The target is a YciI family protein from Acidobacteriaceae.

Target sequence: MSSSSPKRPDVPRNLKPYFLCLLKKGPRWNITEGNEDLMPKYLAWLRSETEARRILFAGPVTDRGDIIGIAVLAADTADEASAIADANPGIESGHFLAELHPCFLPALDGVKVEY

Starting nanobody, numbered sequentially along its chain: QVQLVESGGGLAKPGGSLRLSCVATGTLYNLISMGWYRQAPGKDRELVAEILIFNYIRYADSVKGRFTISRDDAKNAVYLQMSDLKSEDTAVYYCNIKLGPSSSRGSEPIYYWGQGTRVTVSS

The two are predicted to dock like this:
Amino acid sequence: MSSSSPKRPDVPRNLKPYFLCLLKKGPRWNITEGNEDLMPKYLAWLRSETEARRILFAGPVTDRGDIIGIAVLAADTADEASAIADANPGIESGHFLAELHPCFLPALDGVKVEY
Amino acid sequence: QVQLVESGGGLAKPGGSLRLSCVATGTLYNLISMGWYRQAPGKDRELVAEILIFNYIRYADSVKGRFTISRDDAKNAVYLQMSDLKSEDTAVYYCNIKLGPSSSRGSEPIYYWGQGTRVTVSS
């Protein structure tokens, strides 16, 4: 009987489901009228969602392309992820557009951020 | 290093218009904001208009509805369209760029300033 080498999977183990949110330029990206409170409202929303651990972390993308930010969402379903994203005041106003992708990542339960 | 070149200042009559331009040379990674400040004689420098991350725009109360800031990322440029000019708009206007810190520079933003372009509004 020939011995075999231990099998090693070609994929990582111990991954948990999350959603990757790509924040993109929305249809009203260039509309400045009425946007005086957008950043304070966005930051308040981000702090609230992070405290609730619905958002693990988020930040701007700085290469000045069509993707302007990212976030990692703690959601099990597309509907849950959409509910988190839709509460973003910039998405409600049309300044941002969220593009949501289910993904696997190592457990992020220990990640803590302040905004 | 980043260098800023302003242009477009000059003399205008009340109610007139001018368009300021600022072109940055160098690498603009981690851009936080591009904007315009002004300083009238005997006064402190004040923010006029600024485009921050997420295309968030701020205006000084005194210029809202009269001035419009915009940018062209392909040209590393920021513009200020000034309309309905008033004598109180007379100042030297400075282009400003804020970049985020790198890990090698600690946590403080990096600021660049232009040399200034004069705007005079007089009857």

All structures and binding effects here are computed predictions, not measurements.

## Positions 30, 53 and 56

Can I swap the binder's asparagine 30 to glutamine, isoleucine 53 to tryptophan and tyrosine 56 to methionine without losing binding? No, predicted binding drops, so the starting design remains the baseline. Gln30 and Trp53 keep their contacts with target Thr62 and Pro60. Met56, in CDR2, reaches target Leu38 and Phe96 but loses the tyrosine's hydrogen bond to the Glu36 backbone. No single swap can be blamed.

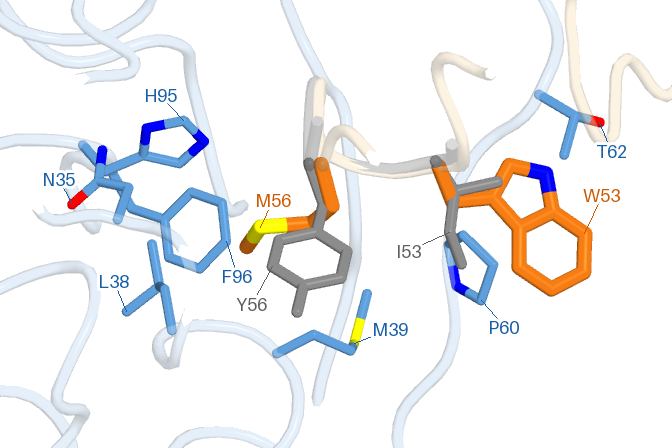
Tyrosine 56 to methionine and isoleucine 53 to tryptophan near target Leu38, Met39, Pro60 and Phe96, with old side chains gray, new ones orange and target residues blue. Throughout, dashed lines are the polar contacts of just the one model drawn; a bond that most other predictions lack is treated as absent in the text.

## Position 30

Does asparagine 30 to tyrosine give the target a stronger partner? No, a roughly equivalent one is predicted, and the baseline stays. This CDR1 residue trades its hydrogen bond to target Thr62 for a faint contact, suggesting the bond is dispensable.

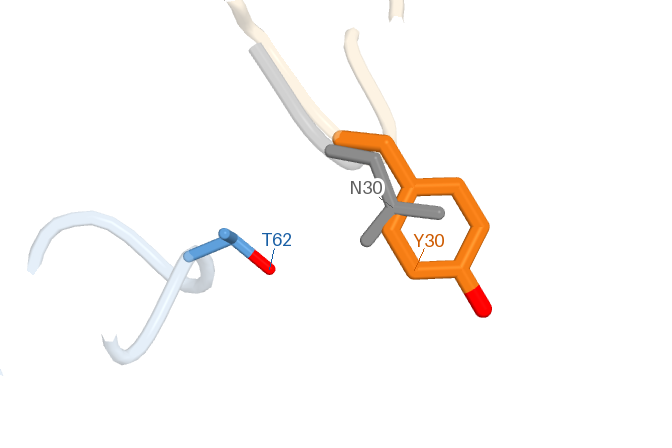
Asparagine 30 to tyrosine beside target Thr62.

## Positions 28, 53 and 54

Do leucine 28 to tyrosine, isoleucine 53 to tryptophan and phenylalanine 54 to valine do anything to binding? Yes, they weaken it sharply in the prediction, and no reliable pose emerges. The baseline's Phe54 nestles among target Leu23, Met39, Tyr42, Pro60, Ile68 and Phe96. Valine may be too short for that hydrophobic pocket, though the two bulkier swaps could also interfere.

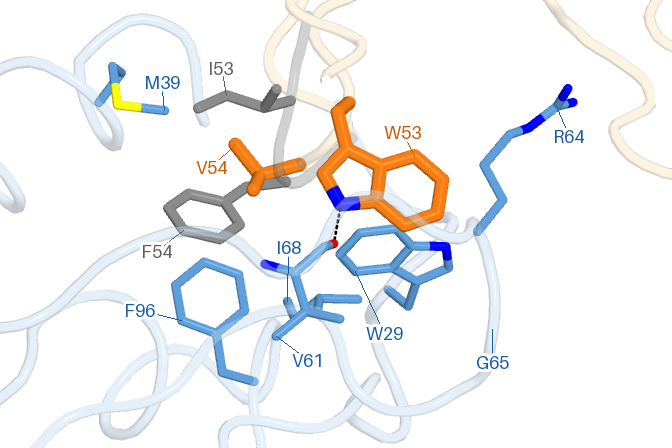
Phenylalanine 54 to valine and isoleucine 53 to tryptophan, with target Met39, Ile68 and Phe96.

## Positions 56 and 57

Is a candidate with tyrosine 56 to phenylalanine and isoleucine 57 to valine worth synthesizing for tighter binding? Likely so: predicted binding improves, and it becomes the baseline. Phe56 gives up the hydrogen bond to target Glu36 and settles against Leu38, Met39, Tyr42 and Phe96, a greasy patch that plausibly suits a ring with no hydroxyl. Val57 keeps target Thr32 and adds Asn35 and Glu36, while binder Tyr59 gains a backbone hydrogen bond to Glu36. Either swap may contribute.

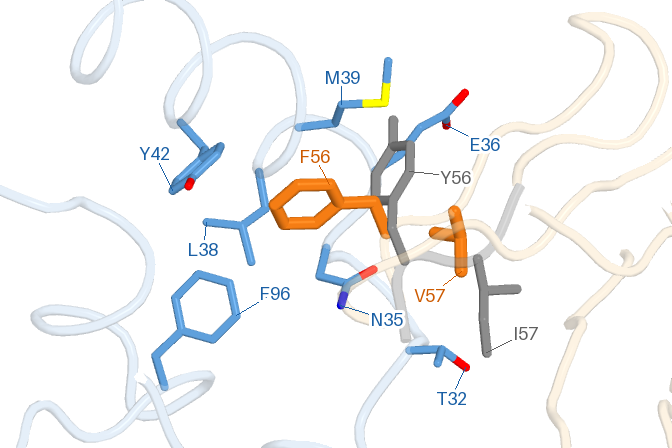
Tyrosine 56 to phenylalanine and isoleucine 57 to valine, with target Thr32, Leu38, Met39, Tyr42 and Phe96.

## Glutamine at 56

Would you keep phenylalanine 56 to glutamine or drop it? Drop it; predicted binding suffers. Of the ring's target partners, Gln56 retains only Met39. A polar amide is probably a poor match for this hydrophobic surface.

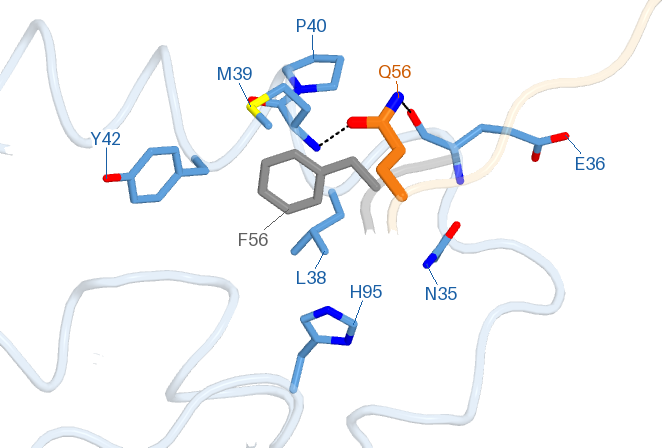
Phenylalanine 56 to glutamine near target Leu38, Met39 and Tyr42.

## Leucine at 56

Is phenylalanine 56 to leucine favourable or unfavourable? Unfavourable, in the prediction. Leu56 holds target Leu38 and Met39 and picks up Asn35 and His95, but loses Tyr42 and Phe96. Being hydrophobic seems insufficient, and the ring's reach toward those aromatic neighbours may matter.

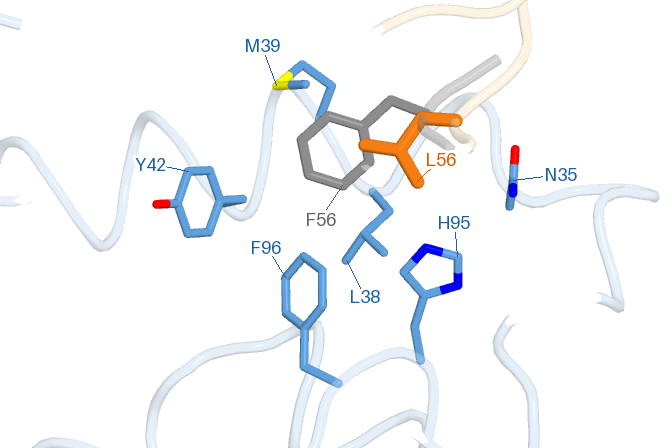
Phenylalanine 56 to leucine near target Leu38, Met39, Tyr42 and Phe96.

## Position 53

Can I order isoleucine 53 to proline without worrying about binding? Yes, predicted binding holds about steady, though the baseline stays. Proline rests on target Pro60 as isoleucine does, so this contact apparently tolerates a smaller, more rigid residue.

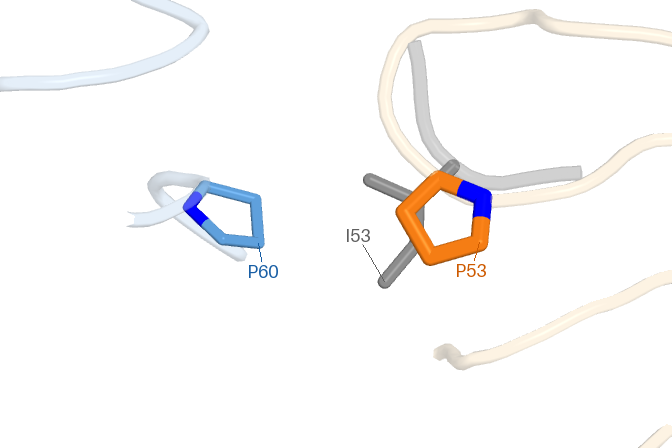
Isoleucine 53 to proline beside target Pro60.

## Positions 54, 57 and 58

Do phenylalanine 54 to histidine, valine 57 to leucine and arginine 58 to serine make a stronger partner? No, a weaker one is predicted. His54 keeps most pocket contacts apart from target Leu23, but brings polar atoms into hydrophobic surroundings. Leu57 loses target Asn35 and Glu36, and Ser58 makes no lasting contact. The binder's backbone hydrogen bonds from Tyr59 to target Glu36 and from Ile69 to Thr32 also vanish, so several causes are possible.

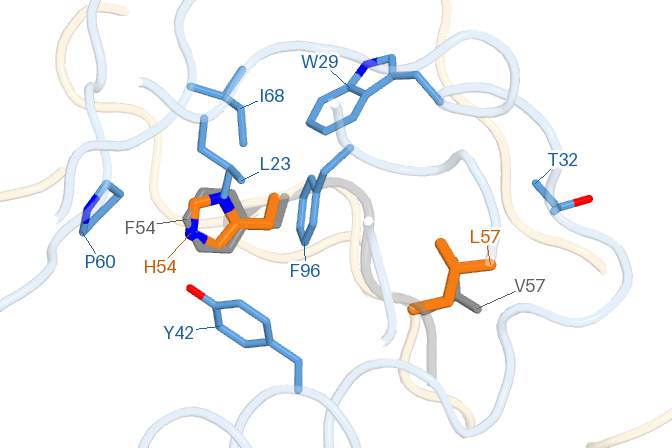
Phenylalanine 54 to histidine and valine 57 to leucine, with target Leu23, Thr32, Tyr42 and Ile68.

## Glycine at 56

Does phenylalanine 56 to glycine change binding at all? Yes, it greatly weakens predicted binding. With no side chain, Gly56 abandons the hydrophobic patch and only grazes target Asn35. Binder Phe54 also loses its backbone hydrogen bond to target His95, hinting that the ring at 56 helps position the loop.

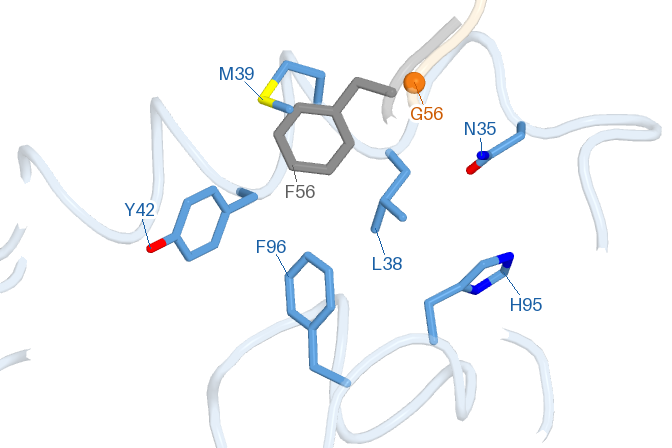
Phenylalanine 56 to glycine near target Asn35, Leu38, Met39 and Phe96.

## Position 102

Is serine 102 to arginine worth making? Probably, since predicted binding improves, and this candidate becomes the baseline. Neither residue at this CDR3 position touches the target consistently, so the contacts do not explain the gain.

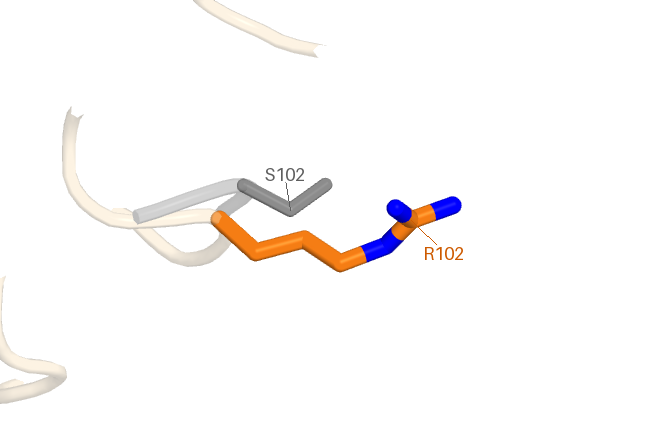
Serine 102 to arginine, with no target residue close enough to draw.

## Positions 28, 56 and 57

Would you keep leucine 28 to phenylalanine, phenylalanine 56 to tyrosine and valine 57 to serine? Drop them; predicted binding falls. Phe28 gains packing and a backbone hydrogen bond with target Arg64. However, Tyr56 leaves target Leu38, Tyr42 and Phe96 to lie against Glu36 and Met39, and Ser57 only brushes Thr32 and Asn35. The CDR1 gains apparently cannot offset the CDR2 losses.

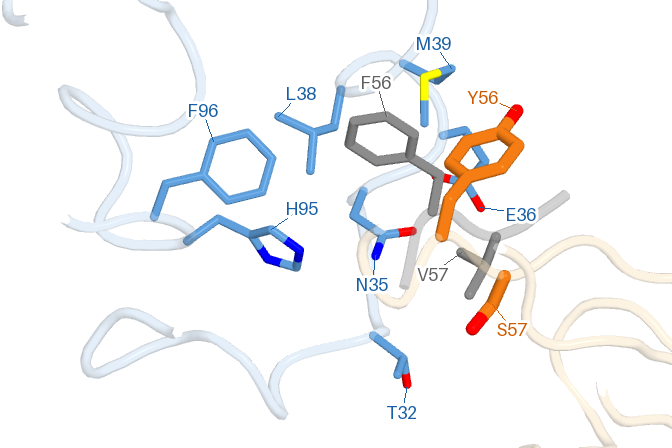
Phenylalanine 56 to tyrosine and valine 57 to serine, with target Thr32, Glu36, Leu38 and Met39.

## Positions 55, 56 and 59

Are asparagine 55 to tyrosine, phenylalanine 56 to tryptophan and tyrosine 59 to aspartate favourable together? They are predicted to be strongly unfavourable, with no dependable pose. In the baseline, Asn55 hydrogen-bonds to the backbone of target Trp29, and Tyr59 lies against Glu36. Larger rings might crowd the loop, and aspartate might repel Glu36, but neither idea is tested alone.

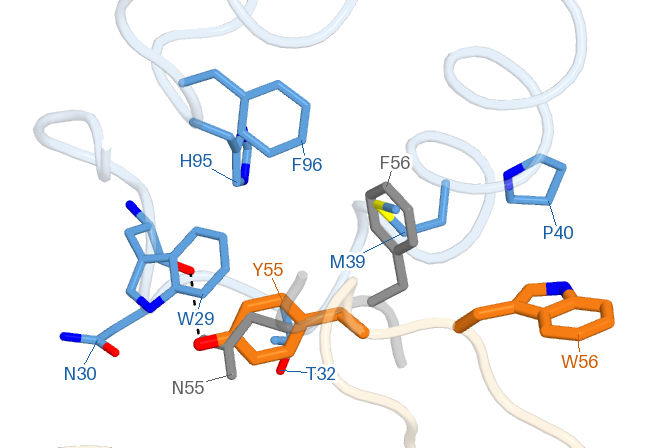
Asparagine 55 to tyrosine and phenylalanine 56 to tryptophan, with target Trp29, Met39 and Phe96.

## Positions 54, 58 and 59

Can I safely order phenylalanine 54 to leucine, arginine 58 to lysine and tyrosine 59 to threonine? Yes, binding is expected to improve, and all three enter the baseline. Leu54 loses target Leu23 but keeps Tyr42, Pro60, Ile68, Phe96 and the backbone hydrogen bond to His95, so this pocket seems not to require a ring. Lys58 packs against target Met39, where arginine only skims Glu36. Thr59 hydrogen-bonds to Glu36 through its side chain, replacing a backbone bond. The credit belongs to the set.

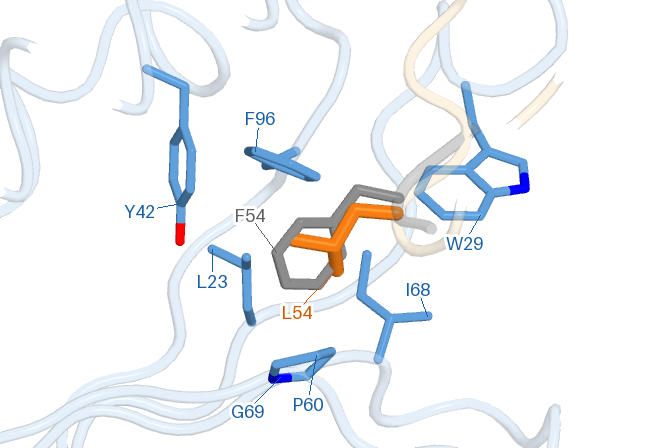
Phenylalanine 54 to leucine among target Leu23, Tyr42, Pro60, Ile68 and Phe96.

## Positions 30, 55 and 56

Do asparagine 30 to proline, asparagine 55 to methionine and phenylalanine 56 to histidine give a stronger partner? No, a far weaker one is predicted. Pro30 and Met55 still touch target Thr62 and Trp29 but lose their hydrogen bonds to them. His56 bonds to the backbone of target Met39 while leaving Leu38, Tyr42 and Phe96, and binder Leu54 loses its bond to target His95. The new polar contacts seem a poor exchange.

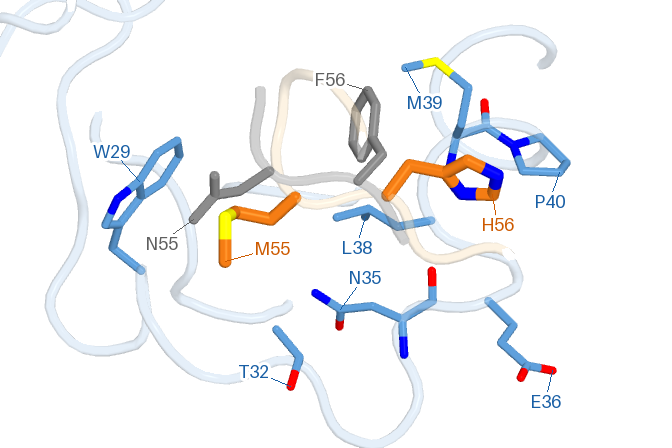
Phenylalanine 56 to histidine and asparagine 55 to methionine, with target Trp29, Leu38, Met39 and Pro40.

## Positions 28, 55 and 57

Do leucine 28 to tryptophan, asparagine 55 to serine and valine 57 to lysine affect binding? Yes, predicted binding drops steeply, and no convincing pose remains. Serine may fall short of the target's Trp29 backbone, and lysine may fit poorly where compact Val57 meets target Thr32 and Glu36. Trp28 could contribute too.

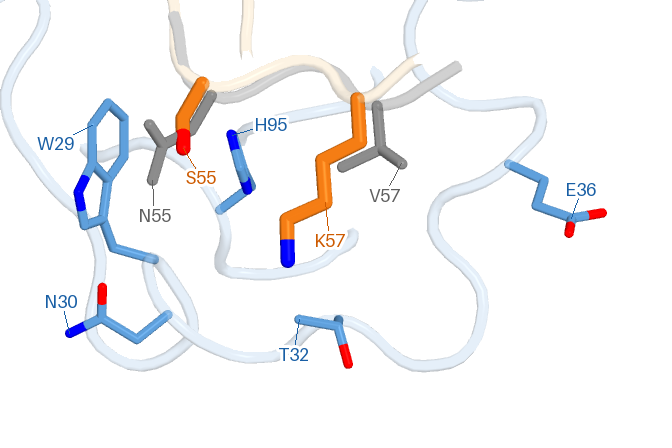
Asparagine 55 to serine and valine 57 to lysine, with target Trp29, Thr32 and Glu36.

## Positions 52, 56 and 58

Are leucine 52 to tyrosine, phenylalanine 56 to serine and lysine 58 to glutamine worth synthesizing? No, this candidate is expected to bind far worse and has no trustworthy pose. All three baseline residues meet target Met39, Leu52 only lightly. Losing the ring at 56 is a plausible cause, given the glycine result, but is not isolated here.

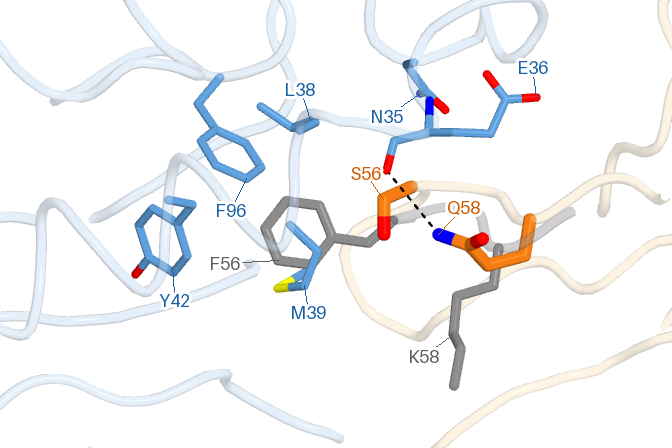
Phenylalanine 56 to serine and lysine 58 to glutamine, with target Leu38, Met39, Tyr42 and Phe96.

## Position 104

Would you keep serine 104 to proline? Either way, predicted binding hardly shifts, and the baseline stays. This CDR3 position makes no sustained target contact before or after, which fits a neutral result.

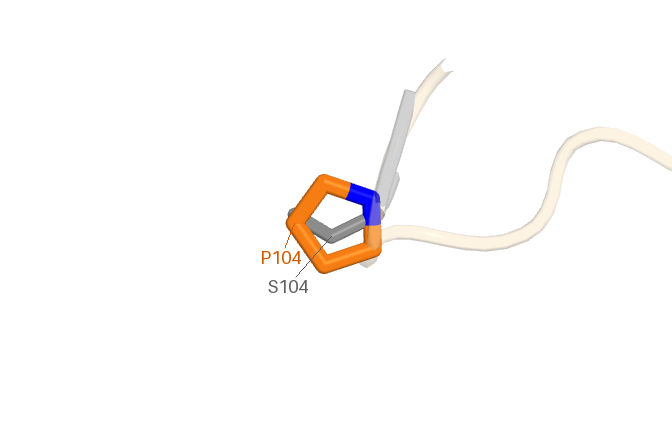
Serine 104 to proline, with no target residue near enough to draw.

## What the target wants

The best design carries Leu54, Phe56, Val57, Lys58, Thr59 and Arg102, and is predicted to bind far better than the start.

Final sequence: QVQLVESGGGLAKPGGSLRLSCVATGTLYNLISMGWYRQAPGKDRELVAEILILNFVKTADSVKGRFTISRDDAKNAVYLQMSDLKSEDTAVYYCNIKLGPRSSRGSEPIYYWGQGTRVTVSS

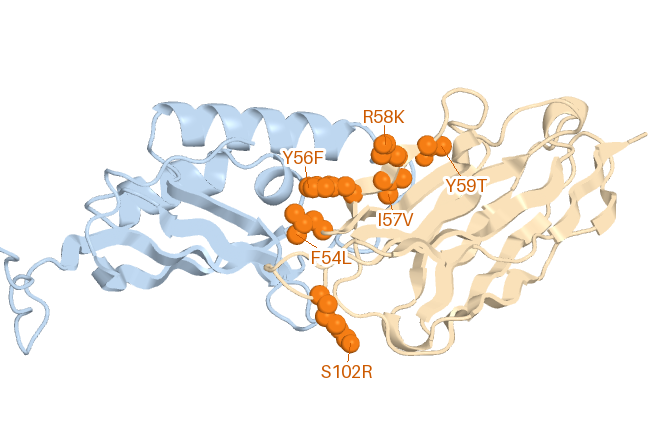
The final complex, with the target pale blue, the binder pale orange and side chains that differ from the start as orange spheres.

The predictions favor an interface carried by CDR2. The clearest preference is for phenylalanine at binder position 56, against target Leu38, Met39, Tyr42 and Phe96. Position 54 suits a substantial hydrophobic side chain, leucine or phenylalanine, beside target Pro60 and Ile68, with its backbone bonded to His95.

Around that core, the best predictions use Asn55 to bond to target Trp29, compact Val57 against Thr32, Lys58 along Met39 and Thr59 bonded to Glu36, though none is tested alone. The binder's framework adds a salt bridge from Asp73 and a hydrogen bond from Asn76 to target Arg64. Binder Arg102 is favored for reasons the contacts leave open, while positions 30, 53 and 104 each tolerate a swap.

Above all, the predictions argue against smaller or more polar residues at 56. Combinations that put valine or histidine at 54, or replace Asn55, also fare poorly, and extra CDR1 contacts do not appear to make up for a disturbed CDR2.